# Side-chain swaps in a nanobody modelled against a DUF4143 domain-containing protein

Target, a DUF4143 domain-containing protein: MPKIYINDSGLASNLVSFSSDTGKFMENLVFLELKKKELAGISEVYYWKDYQSKEIDFVVREDLRIKQLIQVTHANARDEIEKREIKTLLKASKELACKNLLVITWDYEDEESTEGKKIKFIPL

Starting nanobody, numbered sequentially along the chain: QVQLVESGGGVVQAGGSLRLSCAASGSTFSIIVWAWYRQAPGNVRRLVAAIGSTTGATNYEDSVRGRFTISRDNAENTVSLQMNSLKPEDTAIYYCNVLFTRDNDPILGVSWGQGTQVTVSS

Predicted structure:
């Protein structure tokens, strides 16, 4: 299913009320913040999918390098984050040569090392 | 899918030169960034040089700056790496890499070449 993003934060809030999908709300807020930086000429935002349809929500490019990989998930604790989210992040890290790995959560903050790579968990 | 074909590797004496080339082919795509990476035995793959397809802006690893020159030909969908004043520590497998998008979709693609061996003897 294609991702749909809203460029107006007020409209995004109304859409969450209608859909009751907090995960889509979180993704839209992150997208709007990344787009602000893109419009300011600081970075560019992309999506990433492997051929098995595994996805990274956002890929941030700054100049000639992939600066950050971002997963967005509605989670309040580590065990609410699916193992495949982390595995996909590690796969993308290798393929895109990017070690700056971020998982944006609802209410969970931590940092862990897996396969020699640091993953940060930061609340929205 | 974008396929990458590298050429130009080989064995050369220290102080010598080699020119690597890489051609991209496949379905409709727009290349954003060309890059060369290298991997020495027992080490991780590291960026050597990159060039933006549209702007021509370049970036080089410190150890190769002034000795290596990356260039691209947008009409031929190729990138080259001119490697001068080669040192034994430049010995590695060199990989061509592209970041691209398909059509007007911001879905990022990446492709890697098979790698080409460069060996610099003392």
């Amino acid at each position: 299913m294609p991702k749909i993003y809203i460029n107006d934060s007020g409209l995004a809030s109304n859409l969450v009320s209608f859909s009751s999908d907090t995960g889509k709300f979180m993704e839209n807020l992150v997208f709007l913040e990344l787009k602000k930086k893109e419009l300011a000429g600081i970075s560019e935002v992309y999506y990433w999918k492997d051929y098995q349809s595994k996805e990274i929500d956002f890929v941030v490019r700054e100049d000639l390098r992939i600066k950050q990989l971002i997963q967005v998930t509605h989670a309040n604790a580590r065990d609410e984050i699916e193992k495949r989210e982390i595995k996909t992040l590690l796969k993308a890290s290798k393929e895109l040569a990017c070690k700056n790995l971020l998982v944006i959560t609802w209410d969970y903050e931590d940092e862990e090392s897996t396969e020699g790579k640091k993953i940060k968990f930061i609340p929205l | 899918q974008v396929q990458l074909v590298e050429s130009g590797g080989g064995v050369v004496q220290a102080g010598g030169s080699l020119r690597l080339s890489c051609a991209a082919s496949g379905s409709t795509f727009s290349i954003i960034v060309w890059a060369w990476y290298r991997q020495a035995p027992g080490n991780v793959r590291r960026l050597v040089a990159a060039i933006g397809s549209t702007t021509g802006a370049t970036n080089y690893e410190d150890s190769v700056r002034g000795r290596f020159t990356i260039s691209r030909d947008n009409a031929e969908n190729t990138v080259s790496l001119q490697m001068n004043s080669l040192k034994p520590e430049d010995t590695a497998i060199y990989y061509c890499n592209v970041l691209f998008t398909r059509d007007n979709d911001p879905i990022l693609g990446v492709s890697w070449g098979q790698g080409t061996q460069v060996t610099v003897s003392s």

All structures and binding outcomes here are predictions from modelled target–binder complexes, not measurements.

## 1. T58I and V110Y

The first candidate pairs T58I in CDR2 with V110Y in CDR3, and computed binding falls sharply relative to the starting design. Binder Thr58 only grazes target Leu64, whereas binder Val110 rests against Glu95 and Leu96 on a target helix. The candidate has no reliable binding geometry, so its contacts are unknown. Tyrosine may be too bulky beside the helix, but the effects of the swaps cannot be separated. The starting design remains the running best.

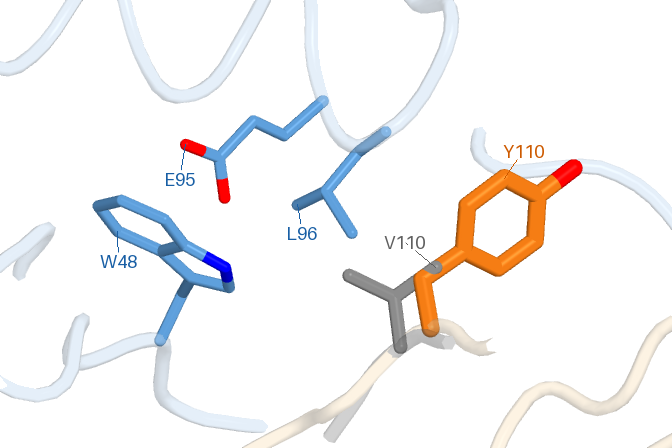
Binder swap V110Y, with the old side chain in gray, the new one in orange, and target Trp48, Glu95 and Leu96 in blue. These views use one predicted model apiece and draw its polar contacts as dashes; the text counts only contacts that most of the models share.

## 2. L99Q and T101W

With L99Q and T101W, both in CDR3, computed binding is essentially unchanged. Binder Gln99 keeps the leucine's contact with target Ile66, and its amide adds hydrogen bonds to target Arg61 and the Leu64 backbone. Binder Trp101 lies against target Tyr46, as the threonine does.

Elsewhere, binder Asn59 and Arg102 gain hydrogen bonds to the target backbone at Asp63 and Lys49, respectively, and binder Trp112 meets target Ala97. Binder Ile32, however, loses contact with target Tyr46. The added hydrogen bonds may only repay the cost of removing water from polar groups. Neither swap is kept.

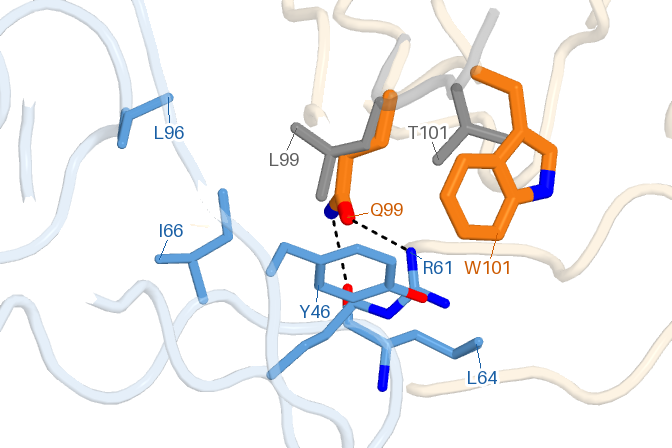
Binder swaps L99Q and T101W with target Tyr46, Arg61, Leu64 and Ile66.

## 3. V33Y and I51M

Combining V33Y in CDR1 with I51M in CDR2 makes the modelled interface deteriorate severely. In the running best, binder Val33 makes hydrophobic contact with Leu64 in a target loop, which binder Ile51 scarcely reaches. The candidate cannot be placed on the target with confidence. Crowding of that leucine by the tyrosine ring is plausible, although the methionine could also contribute.

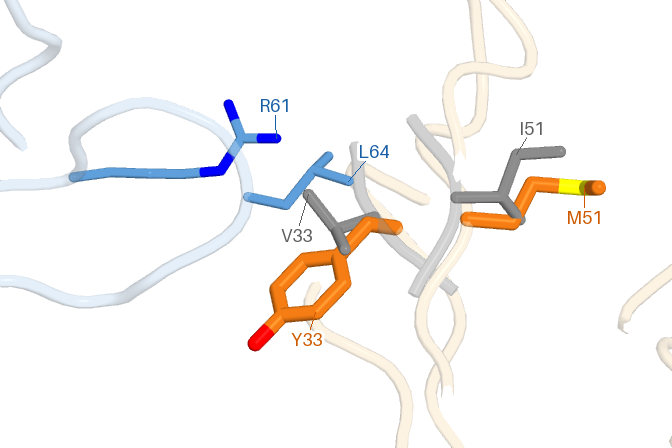
Binder swaps V33Y and I51M with target Arg61 and Leu64.

## 4. G52F and T58F

This candidate carries the CDR2 swaps G52F and T58F, and computed binding goes down steeply. Binder Gly52 and Thr58 both lie at the fringe of target Leu64, and no dependable complex emerges once they are replaced. Phenylalanine suits a leucine neighbour chemically, but a light contact need not mean that there is room for a ring.

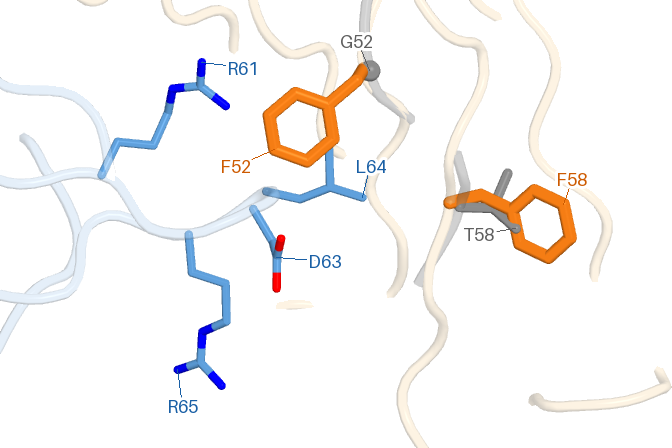
Binder swaps G52F and T58F, overlaid on the earlier design's pose, with target Arg61, Asp63, Leu64 and Arg65.

## 5. I32L and L108Y

Under I32L in CDR1 and L108Y in CDR3, the modelled interface deteriorates greatly. Binder Ile32 originally contacts target Tyr46 and Arg61. Binder Leu108 sits against the target strand residues Tyr46 and Val59, while its backbone hydrogen-bonds to that of target Tyr47. The candidate's placement is uncertain. Either altered branching at position 32 or added bulk at 108 could disturb the fit around target Tyr46.

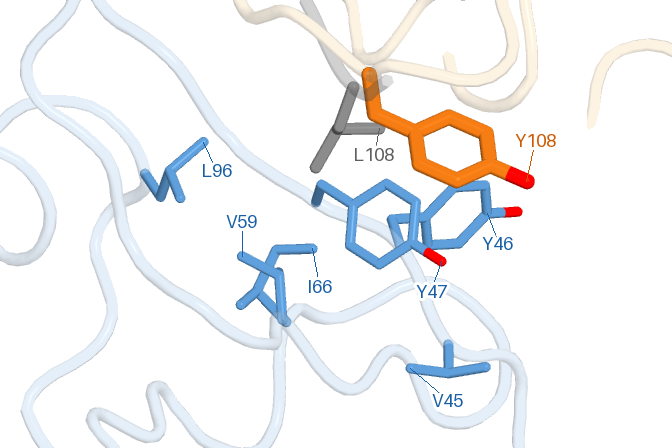
Binder swap L108Y, overlaid on the earlier design's pose, with target Val45, Tyr46, Tyr47 and Val59.

## 6. L108E

The single CDR3 swap L108E sends computed binding far down. A carboxylate replaces the hydrocarbon tip that faces target Tyr46 and Val59, and no trustworthy arrangement of the chains results. Burying a charge on this largely nonpolar patch is probably costly, and may also unsettle the backbone pairing with target Tyr47.

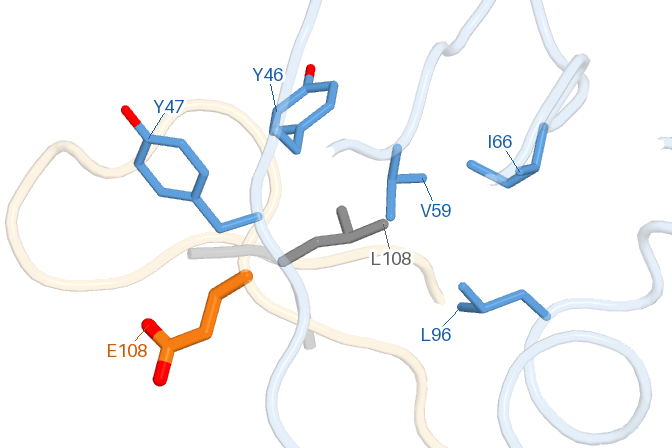
Binder swap L108E, overlaid on the earlier design's pose, with target Tyr46, Tyr47 and Val59.

## 7. G52L and P106I

When G52L in CDR2 accompanies P106I in CDR3, the modelled interface deteriorates markedly. Binder Gly52 only brushes target Leu64, but binder Pro106 both leans on target Tyr47 and shares a backbone hydrogen bond with it. The new contacts cannot be assigned reliably. Losing proline may loosen CDR3, and leucine may crowd the space beside CDR2.

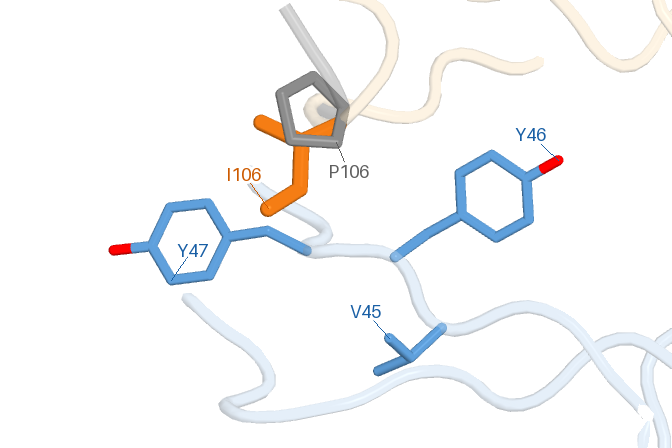
Binder swap P106I with target Val45, Tyr46 and Tyr47.

## 8. G52L and A57S

Here G52L is paired with A57S, also in CDR2, and computed binding goes down. Binder Gly52 and Ala57 make only marginal contact with target Leu64, yet the candidate lacks a well-defined position on the target. Every replacement of Gly52 so far accompanies a loss, which suggests a need for its small size or backbone freedom, although none is tested alone.

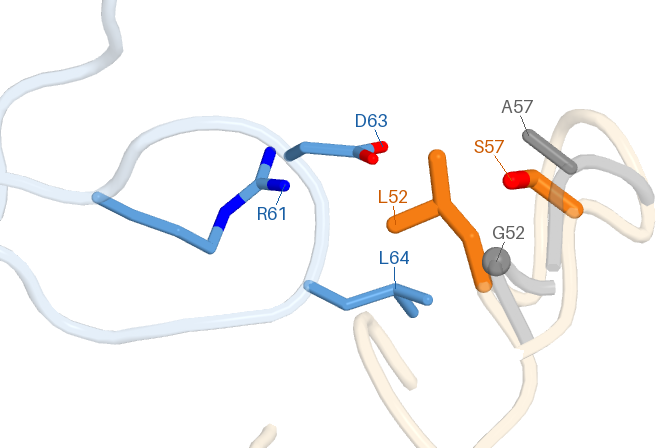
Binder swaps G52L and A57S with target Arg61, Asp63 and Leu64.

## 9. N59G

With N59G alone, in CDR2, the modelled interface deteriorates sharply. Binder Asn59 merely skims target Leu64 and Arg65, and the glycine candidate yields no convincing complex. Such faint contacts do not explain so large a loss. One possibility is that glycine makes this stretch of the nanobody too flexible.

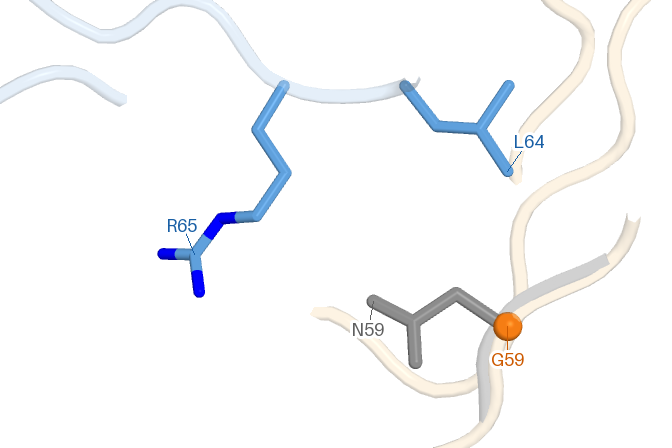
Binder swap N59G, overlaid on the earlier design's pose, with target Leu64 and Arg65.

## 10. L108Y

Applied by itself, the CDR3 swap L108Y drives computed binding far below that of the running best, still the starting design. The leucine's fit against target Tyr46 and Val59 gives way to an uncertain placement. This swap is therefore enough to cause a large loss without the I32L of candidate 5. A broad, rigid ring probably cannot fit while the binder backbone stays paired with target Tyr47.

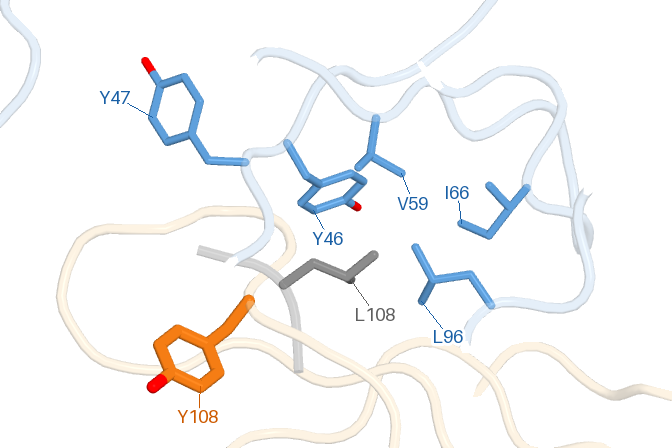
Binder swap L108Y, overlaid on the earlier design's pose, with target Tyr46, Tyr47, Val59, Ile66 and Leu96.

## 11. I107M and L108M

With the adjacent CDR3 swaps I107M and L108M, the modelled interface improves greatly. Binder Met107 keeps the isoleucine's contact with target Tyr47 and also reaches target Lys49. Binder Met108 retains the contact with target Tyr46 and the backbone bond to Tyr47, though not the leucine's contact with Val59.

Methionine is nonpolar, unbranched and flexible, so it may adapt to the strand without displacing the backbone. Neither swap can be credited alone, and both enter the running best.

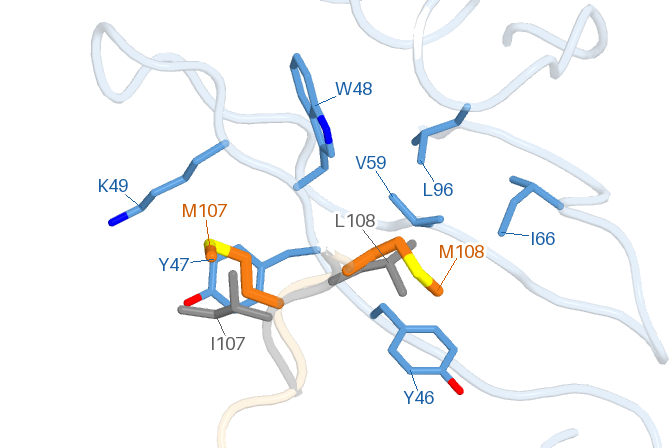
Binder swaps I107M and L108M with target Tyr46, Tyr47, Lys49 and Val59.

## 12. P106V

Introducing P106V into CDR3 brings computed binding steeply down. In the running best, binder Pro106 touches target Tyr46 and Tyr47 and forms a backbone hydrogen bond with the latter. The valine candidate has no credible docked arrangement. Because valine is also nonpolar and similar in size, the likely loss is the proline ring's shape and its restraint on the backbone, a reading consistent with candidate 7.

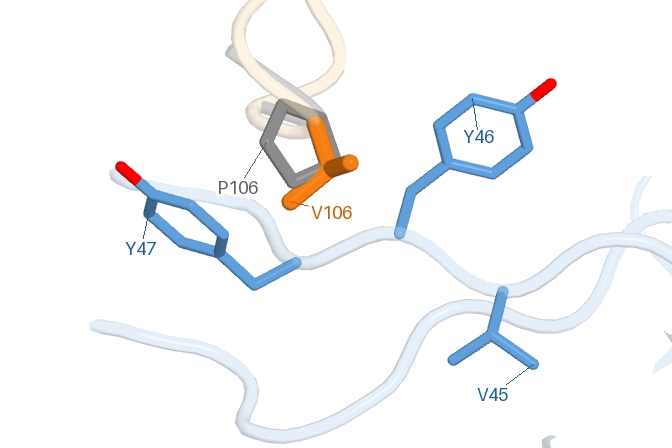
Binder swap P106V with target Val45, Tyr46 and Tyr47.

## 13. M107L and G109R

The next candidate combines M107L and G109R in CDR3, and computed binding goes up. Binder Leu107 preserves the methionine's contacts with target Tyr47 and Lys49 and adds target Trp48. Binder position 109 makes no persistent target contact as either glycine or arginine. Broader packing along the strand is a possible explanation, but the swaps are not isolated. Both are carried forward.

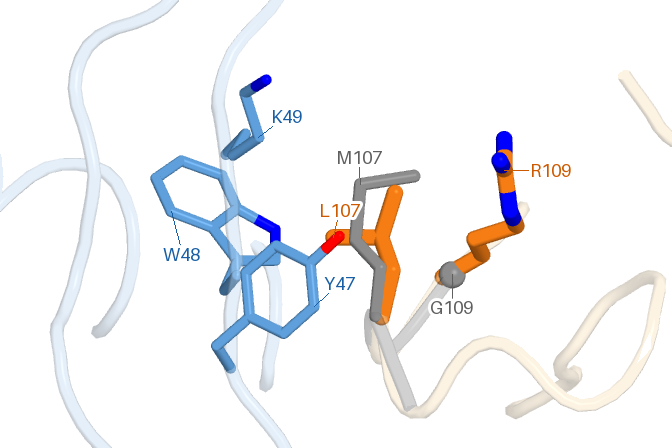
Binder swaps M107L and G109R with target Tyr47, Trp48 and Lys49.

## 14. V110A

After the CDR3 swap V110A, the modelled interface improves. Binder Ala110 contacts target Glu95 and Leu96, as valine does, and its backbone now hydrogen-bonds to Glu95. Neighbouring binder Arg109 also gains a salt bridge with target Glu95 and a hydrogen bond to the backbone of target Lys49. The smaller side chain may let the loop settle against the helix and bring these polar groups into reach. This candidate becomes the running best.

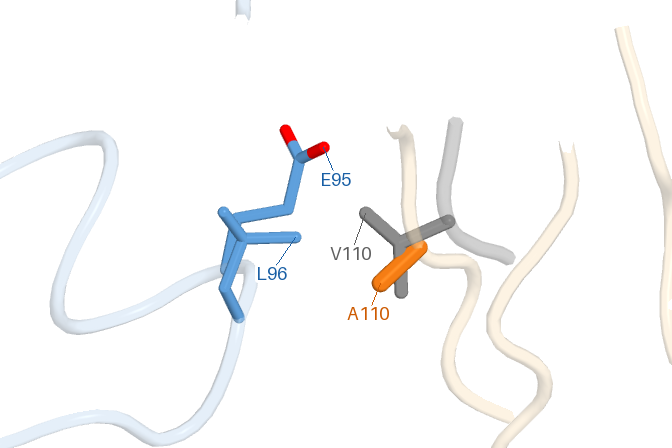
Binder swap V110A with target Glu95 and Leu96.

## 15. M108W

The CDR3 swap M108W causes a large drop in computed binding. In the running best, binder Met108 lies against both Tyr46 and Val59 of the target and maintains the backbone bond to Tyr47. With tryptophan, the binding geometry is unresolved. As with tyrosine, a bulky aromatic group seems ill suited to a site that accepts leucine and methionine.

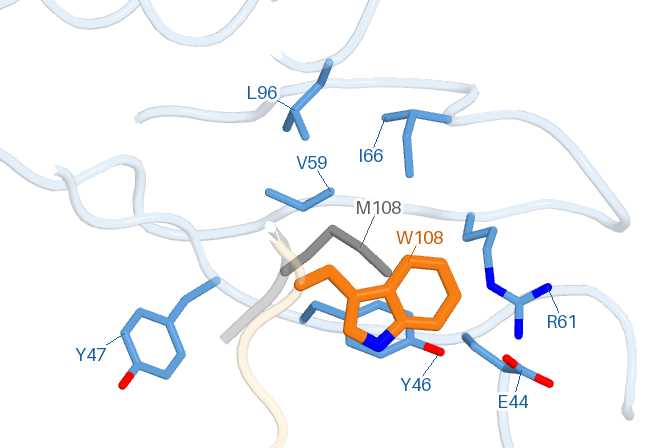
Binder swap M108W, overlaid on the earlier design's pose, with target Tyr46, Tyr47, Val59 and Ile66.

## 16. R109Y

With R109Y in CDR3, the modelled interface deteriorates. Binder Tyr109 finds no lasting partner, giving up the arginine's salt bridge with target Glu95 and its hydrogen bond to the target Lys49 backbone. The backbone bond from binder Ala110 to Glu95 disappears too. Arginine's charge and reach appear to help hold this part of the loop in place, and the swap is not kept.

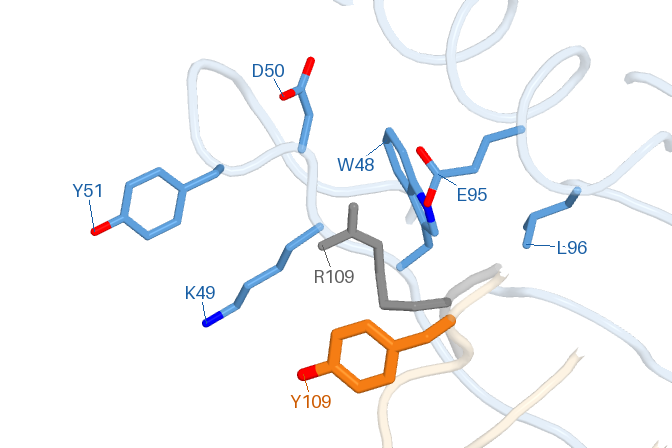
Binder swap R109Y with target Lys49, Glu95 and Leu96.

## The final design and what the predictions favor

The overall best is candidate 14, which differs from the start by I107L, L108M, G109R and V110A. Its computed binding is far higher, and its interface is predicted with confidence.

Final nanobody: QVQLVESGGGVVQAGGSLRLSCAASGSTFSIIVWAWYRQAPGNVRRLVAAIGSTTGATNYEDSVRGRFTISRDNAENTVSLQMNSLKPEDTAIYYCNVLFTRDNDPLMRASWGQGTQVTVSS

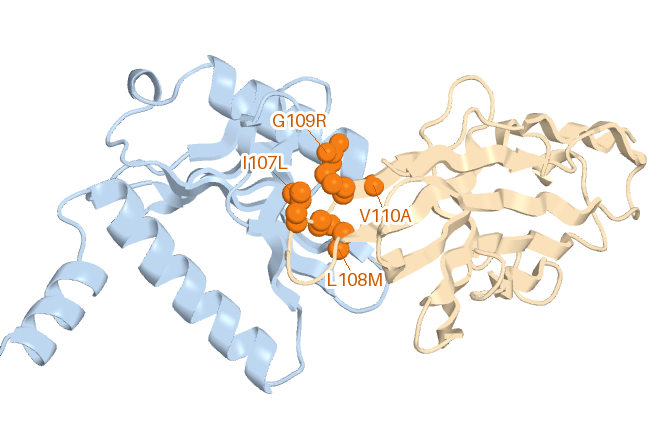
The whole final complex, with the target in pale blue, the binder in pale orange, and the side chains changed by I107L, L108M, G109R and V110A as orange spheres.

The predictions favor a CDR3 that pairs its backbone with target Tyr47 through binder positions 106 and 108. They prefer proline at 106 and nonpolar, non-aromatic side chains at 107 and 108, with leucine and methionine, respectively, in the best design. At the target helix, they favor a small residue at binder position 110, beside an arginine at 109 that links target Glu95 to the Lys49 backbone.

Mostly nonpolar contacts surround this segment. Binder Val33 and Ala50 meet target Leu64, while binder Ile32, Leu99 and Thr101 meet target Arg61, Ile66 and Tyr46, respectively. From the binder framework, Leu47 touches target Arg65, and Tyr37 and Trp112 cover target Ala97. Binder Trp112 also hydrogen-bonds to the target Glu95 backbone, and binder Asp105 to target Tyr47.

The predictions argue against glutamate or large aromatic rings at binder position 108, valine at 106, glycine at 59 and tyrosine at 109. Added bulk around target Leu64 or at binder position 110 also looks unfavorable, although that evidence comes only from paired swaps. Extra hydrogen bonds do not by themselves guarantee higher computed binding.